Substitutions in a nanobody designed against an Umbelopsis protein

The target is a 4'-phosphopantetheinyl transferase domain-containing protein from Umbelopsis.

Target sequence: MLLGIGVDIVHLPRIAKILTRRQNNCHLLCRRILSSKEQADFQARFPNAVKSNHTEADPNVVRFLATCWSIKEAMYKAMYPERKLTWKEVTVDRIAGGKPRAILAGQDKSIHTHISVSHDGDYAVAYAVIEKL

Starting nanobody, numbered sequentially along the chain: QVQLQESGGGLVQAGGSLRLSCAASGSIDSEAIMGWYRQAPGKLRELVAAILGTDYAVYADSVKGRFTISRDNAKNTVYLQMNSLKAEDTAVYYCNALEVELGSEKEYWGQGTQVTVSS

Modelled complex:
């Protein structure tokens, strides 16, 4: 049974601006929007991102966070209004071949999520389909 | 709609202390990022301190060890305790709140309060 479909578009400069407006904002934003597993993965992949005093965001950090942001927003739209997802309830990781996957917190194994992401220029688009088998 | 109102600024001698308060006129998400920014004449606005929730704070290197940010969710208020003040701390201090929820993003700024540190 299809539970919902969601799409979200993120303008990468908007995420970059949030990250660079103030020192250490990358750290606070990551702590706010990423699950514990995602925070560990982020720290392993970008060990210098939270220690940096740079006024310009690393494009790879911006893309990583924008991708996570757009996926979680798409998931939110797919479940809204029946379930108002929070940032920490969704964990984004990758399966074989590098395809993104979104995992909902909980023990209901009948919920399946399907994610696709595309980038073009300064935009990232995430599409989420959520079904219950 | 939330409005932020700073108080506690003023003139103080170097080495002295001030405590800034920022009261919100409405309910702010307990997981909002709140913070203090400052801008001296001719300079860009810079982060001084920010706090997520009530217990996770970050500070600019120039104020670490001297300033402490805290938040009281019951009073909808964030505080900045400024100790060992230096002339270079002279600036207008702005309160900021950033609510980042799925489906909603809102940012609020206060009008600012002047802090002047005399030698």
């Amino acid at each position: 049974m299809l539970l919902g479909i969601g799409v979200d578009i993120v303008h990468l400069p908007r995420i970059a601006k949030i990250l660079t407006r103030r020192q250490n904002n990358c750290h606070l934003l990551c702590r706010r929007i990423l699950s514990s597993k995602e925070q560990a993965d982020f720290q392993a992949r970008f060990p210098n991102a939270v220690k940096s005093n740079h006024t310009e965001a690393d494009p790879n950090v911006v893309r990583f966070l924008a991708t996570c942001w757009s996926i979680k927003e798409a998931m939110y739209k797919a479940m809204y209004p029946e379930r108002k997802l929070t940032w920490k309830e969704v964990t984004v990781d990758r399966i074989a071949g590098g395809k993104p996957r979104a995992i909902l917190a909980g023990q209901d194994k009948s919920i399946h999520t399907h994610i696709s992401v595309s980038h073009d220029g300064d935009y990232a688009v995430a599409y989420a389909v959520i079904e219950k088998l | 709609q939330v409005q932020l109102q700073e108080s506690g600024g003023g003139l103080v001698q170097a080495g002295g202390s001030l405590r800034l308060s920022c009261a919100a006129s409405g309910s702010i998400d307990s997981e909002a990022i709140m913070g203090w920014y400052r801008q001296a004449p001719g300079k860009l606005r810079e982060l001084v301190a920010a706090i997520l929730g009530t217990d996770y704070a970050v500070y600019a290197d120039s104020v670490k060890g001297r300033f402490t940010i805290s938040r009281d969710n019951a009073k909808n208020t964030v505080y900045l305790q400024m100790n060992s003040l230096k002339a270079e701390d002279t600036a207008v201090y702005y309160c900021n709140a950033l609510e980042v929820e799925l489906g909603s993003e809102k940012e609020y700024w206060g009008q600012g309060t002047q802090v002047t540190v005399s030698s």

All structures and binding outcomes described here are computed rather than measured.

The first candidate carries L102S, which is predicted to weaken binding greatly relative to the starting design, the initial template. Binder L102, in CDR3, rests against target K72, E73, Y76, L85, T86 and W87. With serine, the complex cannot be modelled reliably, probably because a small polar side chain cannot fill this partly aromatic pocket.

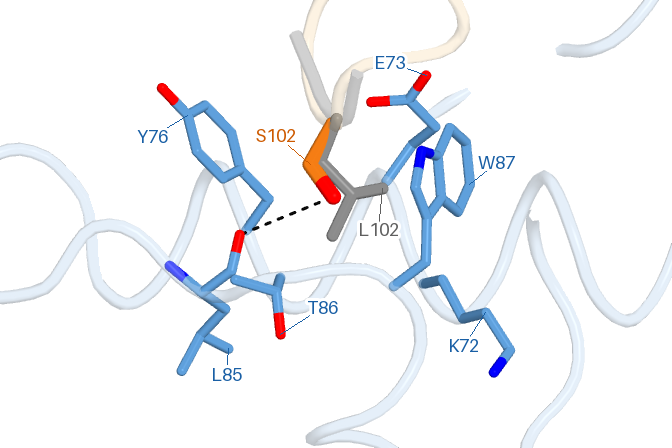
L102S is shown with the old side chain in gray, the new one in orange, and target K72, E73, Y76, L85, T86 and W87 in blue. Throughout, dashed lines are the polar contacts of just the one model drawn; the discussion ignores those that don't recur across predictions.

With L102K, the modelled complex seems far more loosely bound. No dependable binding geometry emerges. Lysine has the length that serine lacks, but it would presumably bring a poorly accommodated positive charge into the site leucine occupies beside target K72, Y76 and W87.

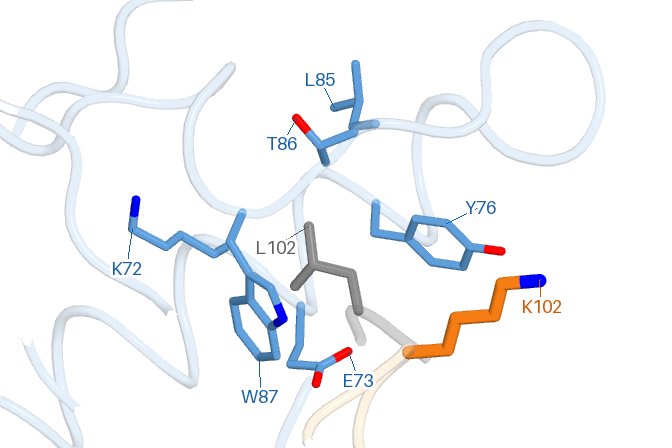
L102K is shown with target K72, E73, Y76 and W87.

In predicted binding, the V58N/L102D candidate is severely impaired. In the template, binder V58 in CDR2 lies against target N24 and L28, while L102 occupies its pocket. Both nonpolar side chains become polar, and the nanobody's placement is uncertain. The earlier results suggest that losing L102 could suffice, leaving the effect of V58N unknown.

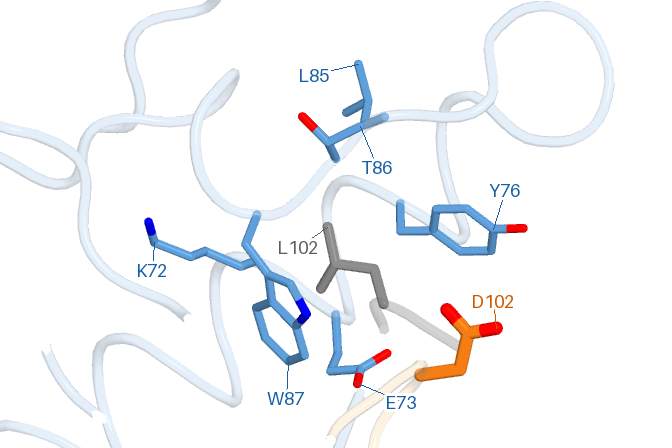
L102D is shown with target K72, E73, Y76 and W87.

The L98N/E107D candidate, set against the template, is predicted to be a much weaker binder. Before these CDR3 substitutions, binder L98 only grazes target R22, and E107 forms salt bridges with target R21 and R22. The new model is too uncertain to assign contacts, and the two effects cannot be separated here.

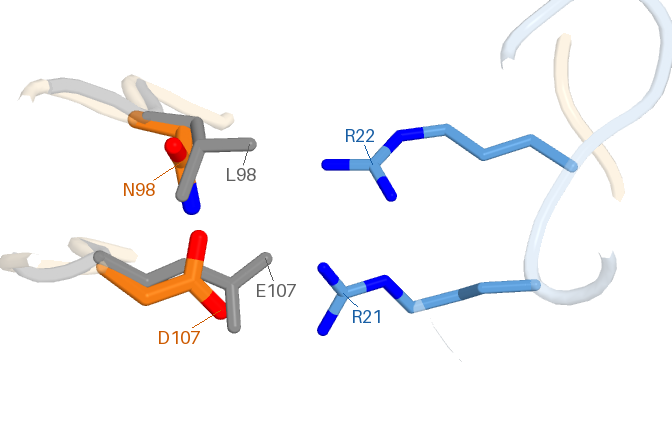
E107D and L98N are shown near target R21 and R22, with the candidate laid onto the template's pose.

The predicted effect of D29V is to weaken binding. Binder D29 in CDR1 forms a salt bridge with target R32, whereas valine finds no lasting partner. Framework L47 also loses contact with target R22. Removing the charge that complements R32 is the likely cost.

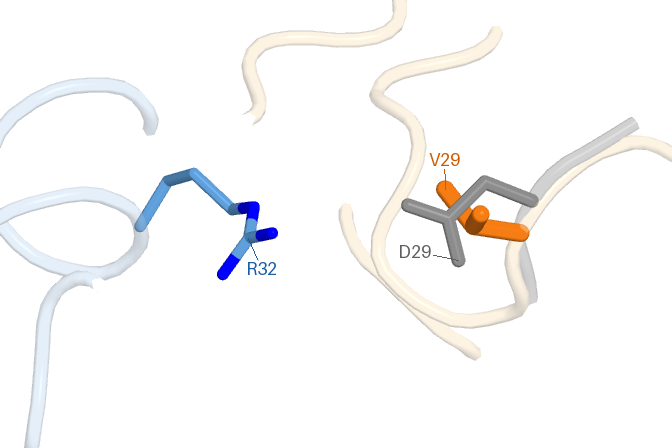
D29V is shown beside target R32.

With Y56F and V58I in CDR2, the modelled complex seems about as tightly bound, and the template is retained. Phenylalanine keeps the tyrosine's packing against target H27, L28 and R31 but, lacking the hydroxyl, loses the hydrogen bond to H27. Isoleucine still touches target L28 but no longer N24. The lost contacts may be minor, or the substitutions may offset each other.

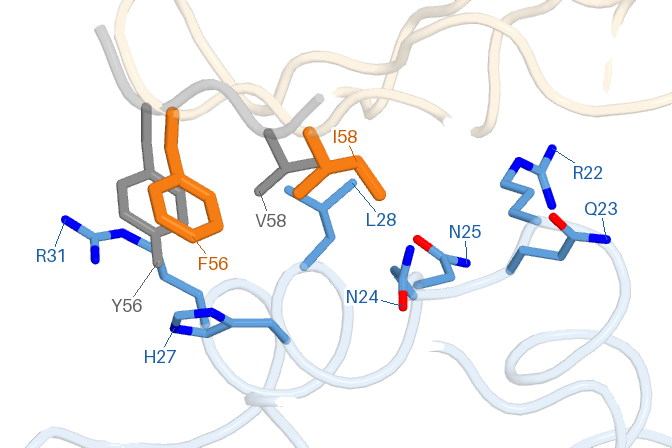
Y56F and V58I are shown with target residues including N24, H27, L28 and R31.

In computed binding, the L102I/G103Y candidate is essentially unchanged, and neither substitution is kept. Isoleucine retains only the contacts with target K72, Y76 and W87. At binder position 103, a backbone hydrogen bond to target E73 gives way to tyrosine packing against Y76. Binder L47 also loses contact with target R22, and Y56 its hydrogen bond to target H27. The pocket appears to accept another branched hydrophobic residue, although the tyrosine may be compensating.

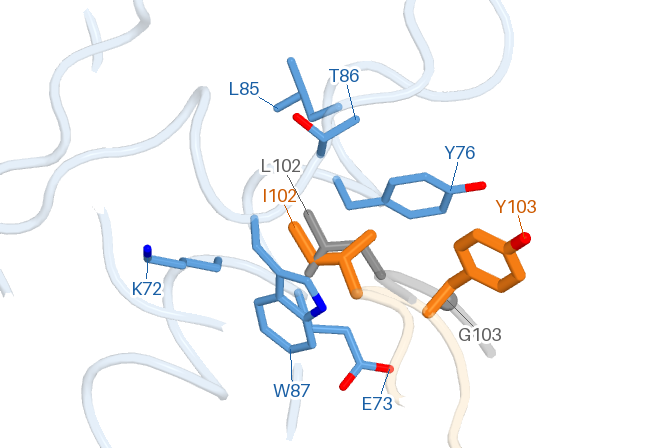
L102I and G103Y are shown with target K72, E73, Y76 and W87.

Compared with the template, the I33G/L52Y candidate is expected to bind far more weakly. Binder I33 in CDR1 originally contacts target L28, and L52 in CDR2 lies along target R31 and R32. The candidate has no trustworthy docked arrangement. Glycine may leave a gap, or tyrosine may crowd the arginines, but neither is tested alone.

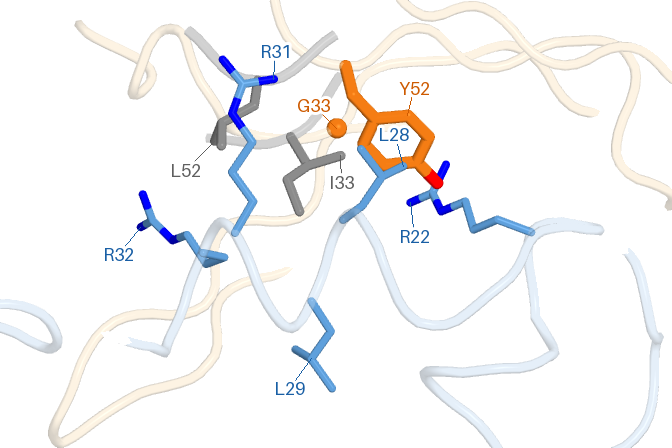
L52Y and I33G are shown with target R22, L28, L29, R31 and R32.

V100L is predicted to strengthen binding, and this candidate becomes the template. Like valine, leucine at this CDR3 position makes backbone hydrogen bonds to target R32 and W87 and sits against W69 and W87. The unchanged partners do not explain the gain, though the longer side chain may fill the space beside the tryptophans better.

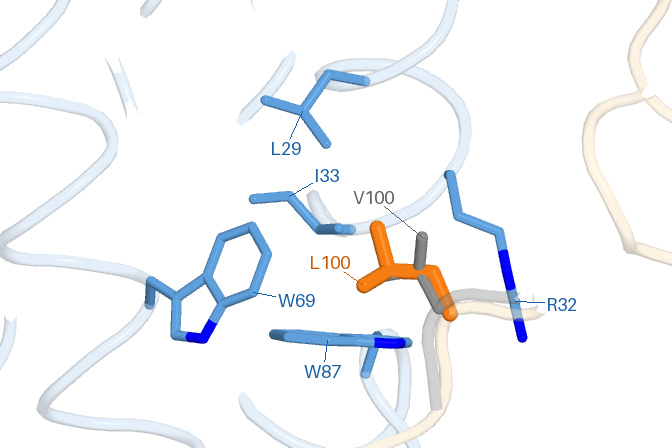
V100L is shown with target L29, R32, I33, W69 and W87.

With L102N, the computed complex seems much more loosely bound than the new template. Leucine's fit against target Y76, W87 and their neighbours gives way to an unresolved interface. Asparagine is neutral and roughly leucine-shaped, which suggests that this site needs nonpolar character.

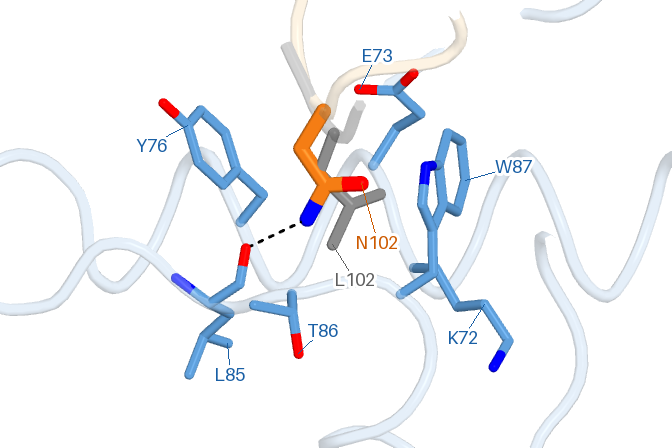
L102N is shown with target K72, E73, Y76 and W87.

Predicted binding of the L100V/L102I candidate is impaired. Valine keeps the backbone hydrogen bonds and tryptophan contacts of binder position 100, while isoleucine reaches all of the target partners of L102 except L85. Undoing V100L could account for the decline, so any separate cost of isoleucine is unclear.

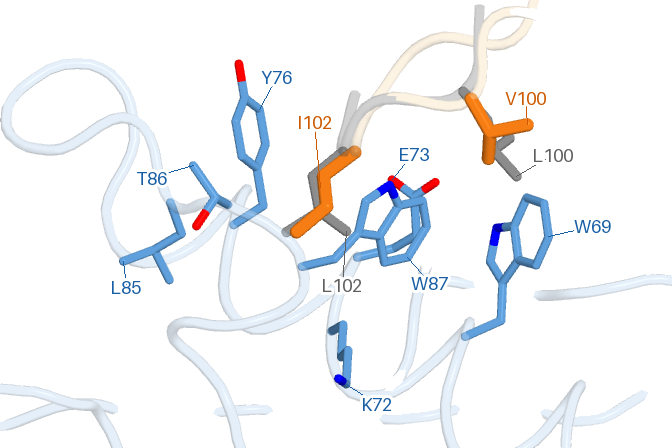
L102I and L100V are shown with target residues including W69, Y76, L85 and W87.

The G103K candidate, set against the template, is a weaker binder in the prediction. Glycine's backbone hydrogen bond to target E73 is lost. Lysine forms salt bridges with target D8 and E73 and lies against E73, Y76 and K77, but its charge comes close to that of K77. This repulsion, the lost hydrogen bond and the cost of stripping water from a charged group may outweigh the new salt bridges.

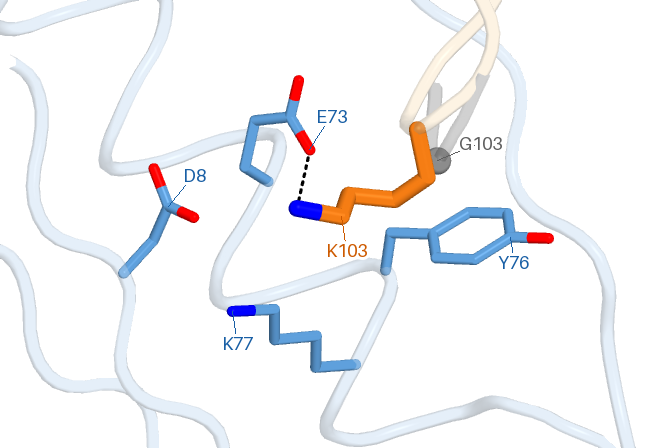
G103K is shown with target D8, E73, Y76 and K77.

The computed effect of L98Q is to weaken binding sharply. Binder L98 leans on target R22 in the current template, and with glutamine the nanobody cannot be placed with confidence. Together with the candidate containing L98N, this suggests that polar amides suit the position poorly. The contact with R22 hardly explains so large a loss, and leucine may also support the shape of CDR3.

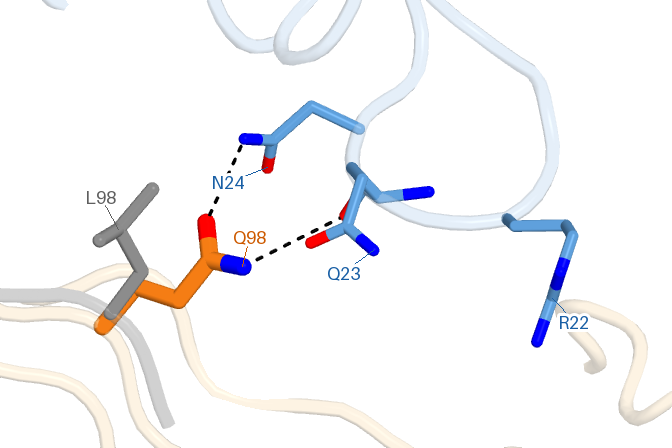
L98Q is shown with target R22, Q23 and N24.

With E107D, the modelled complex seems more tightly bound, and the substitution joins V100L in the template. The shorter acid keeps the salt bridge to target R21 and gives up the one to R22. Elsewhere, binder E31 gains packing against target R32, while framework Y37 loses its packing against target R22. These shifts do not clearly explain the improvement. The result does point to L98N as the likely liability in the earlier pair, although the template differed.

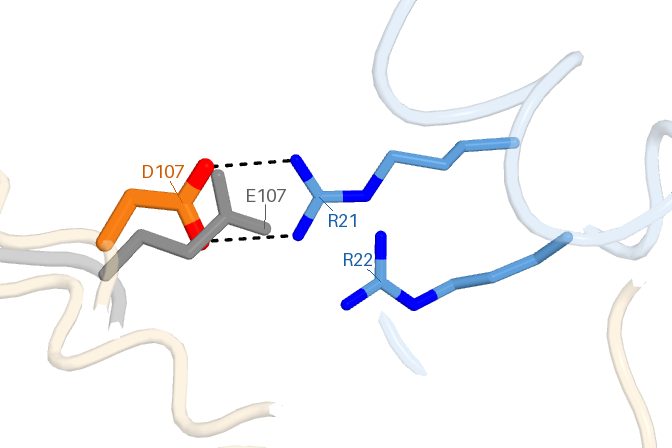
E107D is shown beside target R21 and R22.

In predicted binding, the E31P candidate is heavily impaired. Binder E31 in CDR1 rests against target R32 and hydrogen-bonds to it through the backbone, whereas the proline version yields no credible complex. Proline restricts the backbone and lacks an amide hydrogen, so it may disrupt the loop geometry that meets R32.

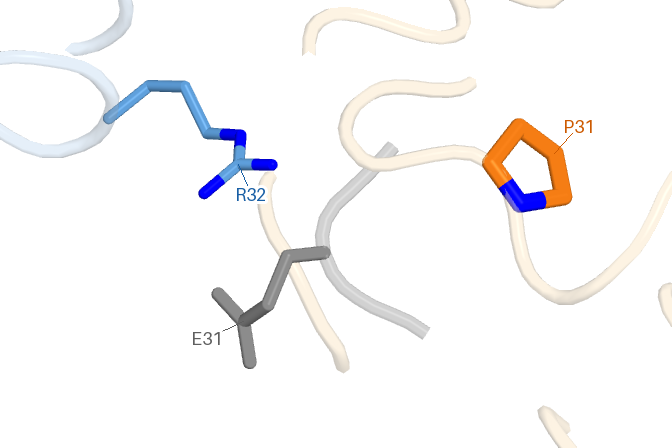
E31P is shown near target R32, with the candidate laid onto the template's pose.

Set against the template, the Y56D/E105M candidate is predicted to be a stronger binder, and both substitutions are kept. Binder D56 preserves a hydrogen bond to target H27 and contact with H27 and L28, and replaces tyrosine's packing against R31 with a salt bridge. In CDR3, M105 trades glutamate's salt bridge to target R14 for nonpolar contact with target I18 and W69. Binder V58 also gains contact with target H27, and L100 with target R32 and I33. Both new side chains appear to suit their surroundings, but neither can be credited alone.

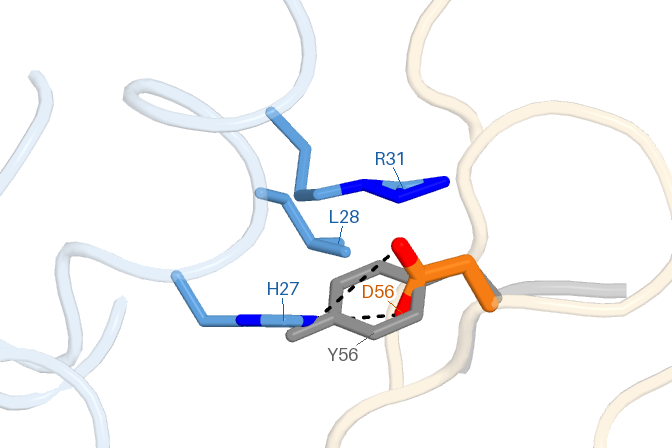
Y56D is shown with target H27, L28 and R31.

The best design overall combines Y56D, V100L, E105M and E107D. It is predicted to bind far better than the starting nanobody, and its interface is modelled with confidence.

Final sequence: QVQLQESGGGLVQAGGSLRLSCAASGSIDSEAIMGWYRQAPGKLRELVAAILGTDDAVYADSVKGRFTISRDNAKNTVYLQMNSLKAEDTAVYYCNALELELGSMKDYWGQGTQVTVSS

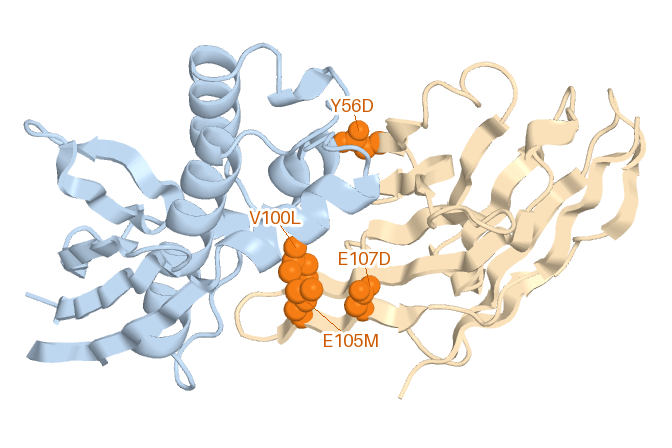
The whole final complex is shown with the target in pale blue, the binder in pale orange and the side chains that differ from the start as orange spheres.

The predictions favor a hydrophobic CDR3 against the target's aromatic surface. Binder L102 fills the pocket around target Y76 and W87, and leucine outperforms valine at position 100, beside target W69 and W87. Isoleucine at 102 appears tolerable, at least alongside G103Y. Methionine at 105 extends the nonpolar contact to target I18, although its support comes only from the pair with Y56D.

Toward the target's arginines, the predictions favor well-placed acids: binder D29 for R32, D107 for R21 and, subject to the same pairing caveat, D56 for R31. They also favor keeping binder L98, the nonpolar pair I33 and L52, and the backbone hydrogen bonds of E31 and G103. Salt bridges alone are a poor guide, since G103K adds them and lowers predicted binding, while E107D gives one up and raises it. The changes to avoid, on these predictions, are polar or charged residues at binder position 102, polar amides at 98, valine at 29, proline at 31, lysine at 103, and I33G combined with L52Y.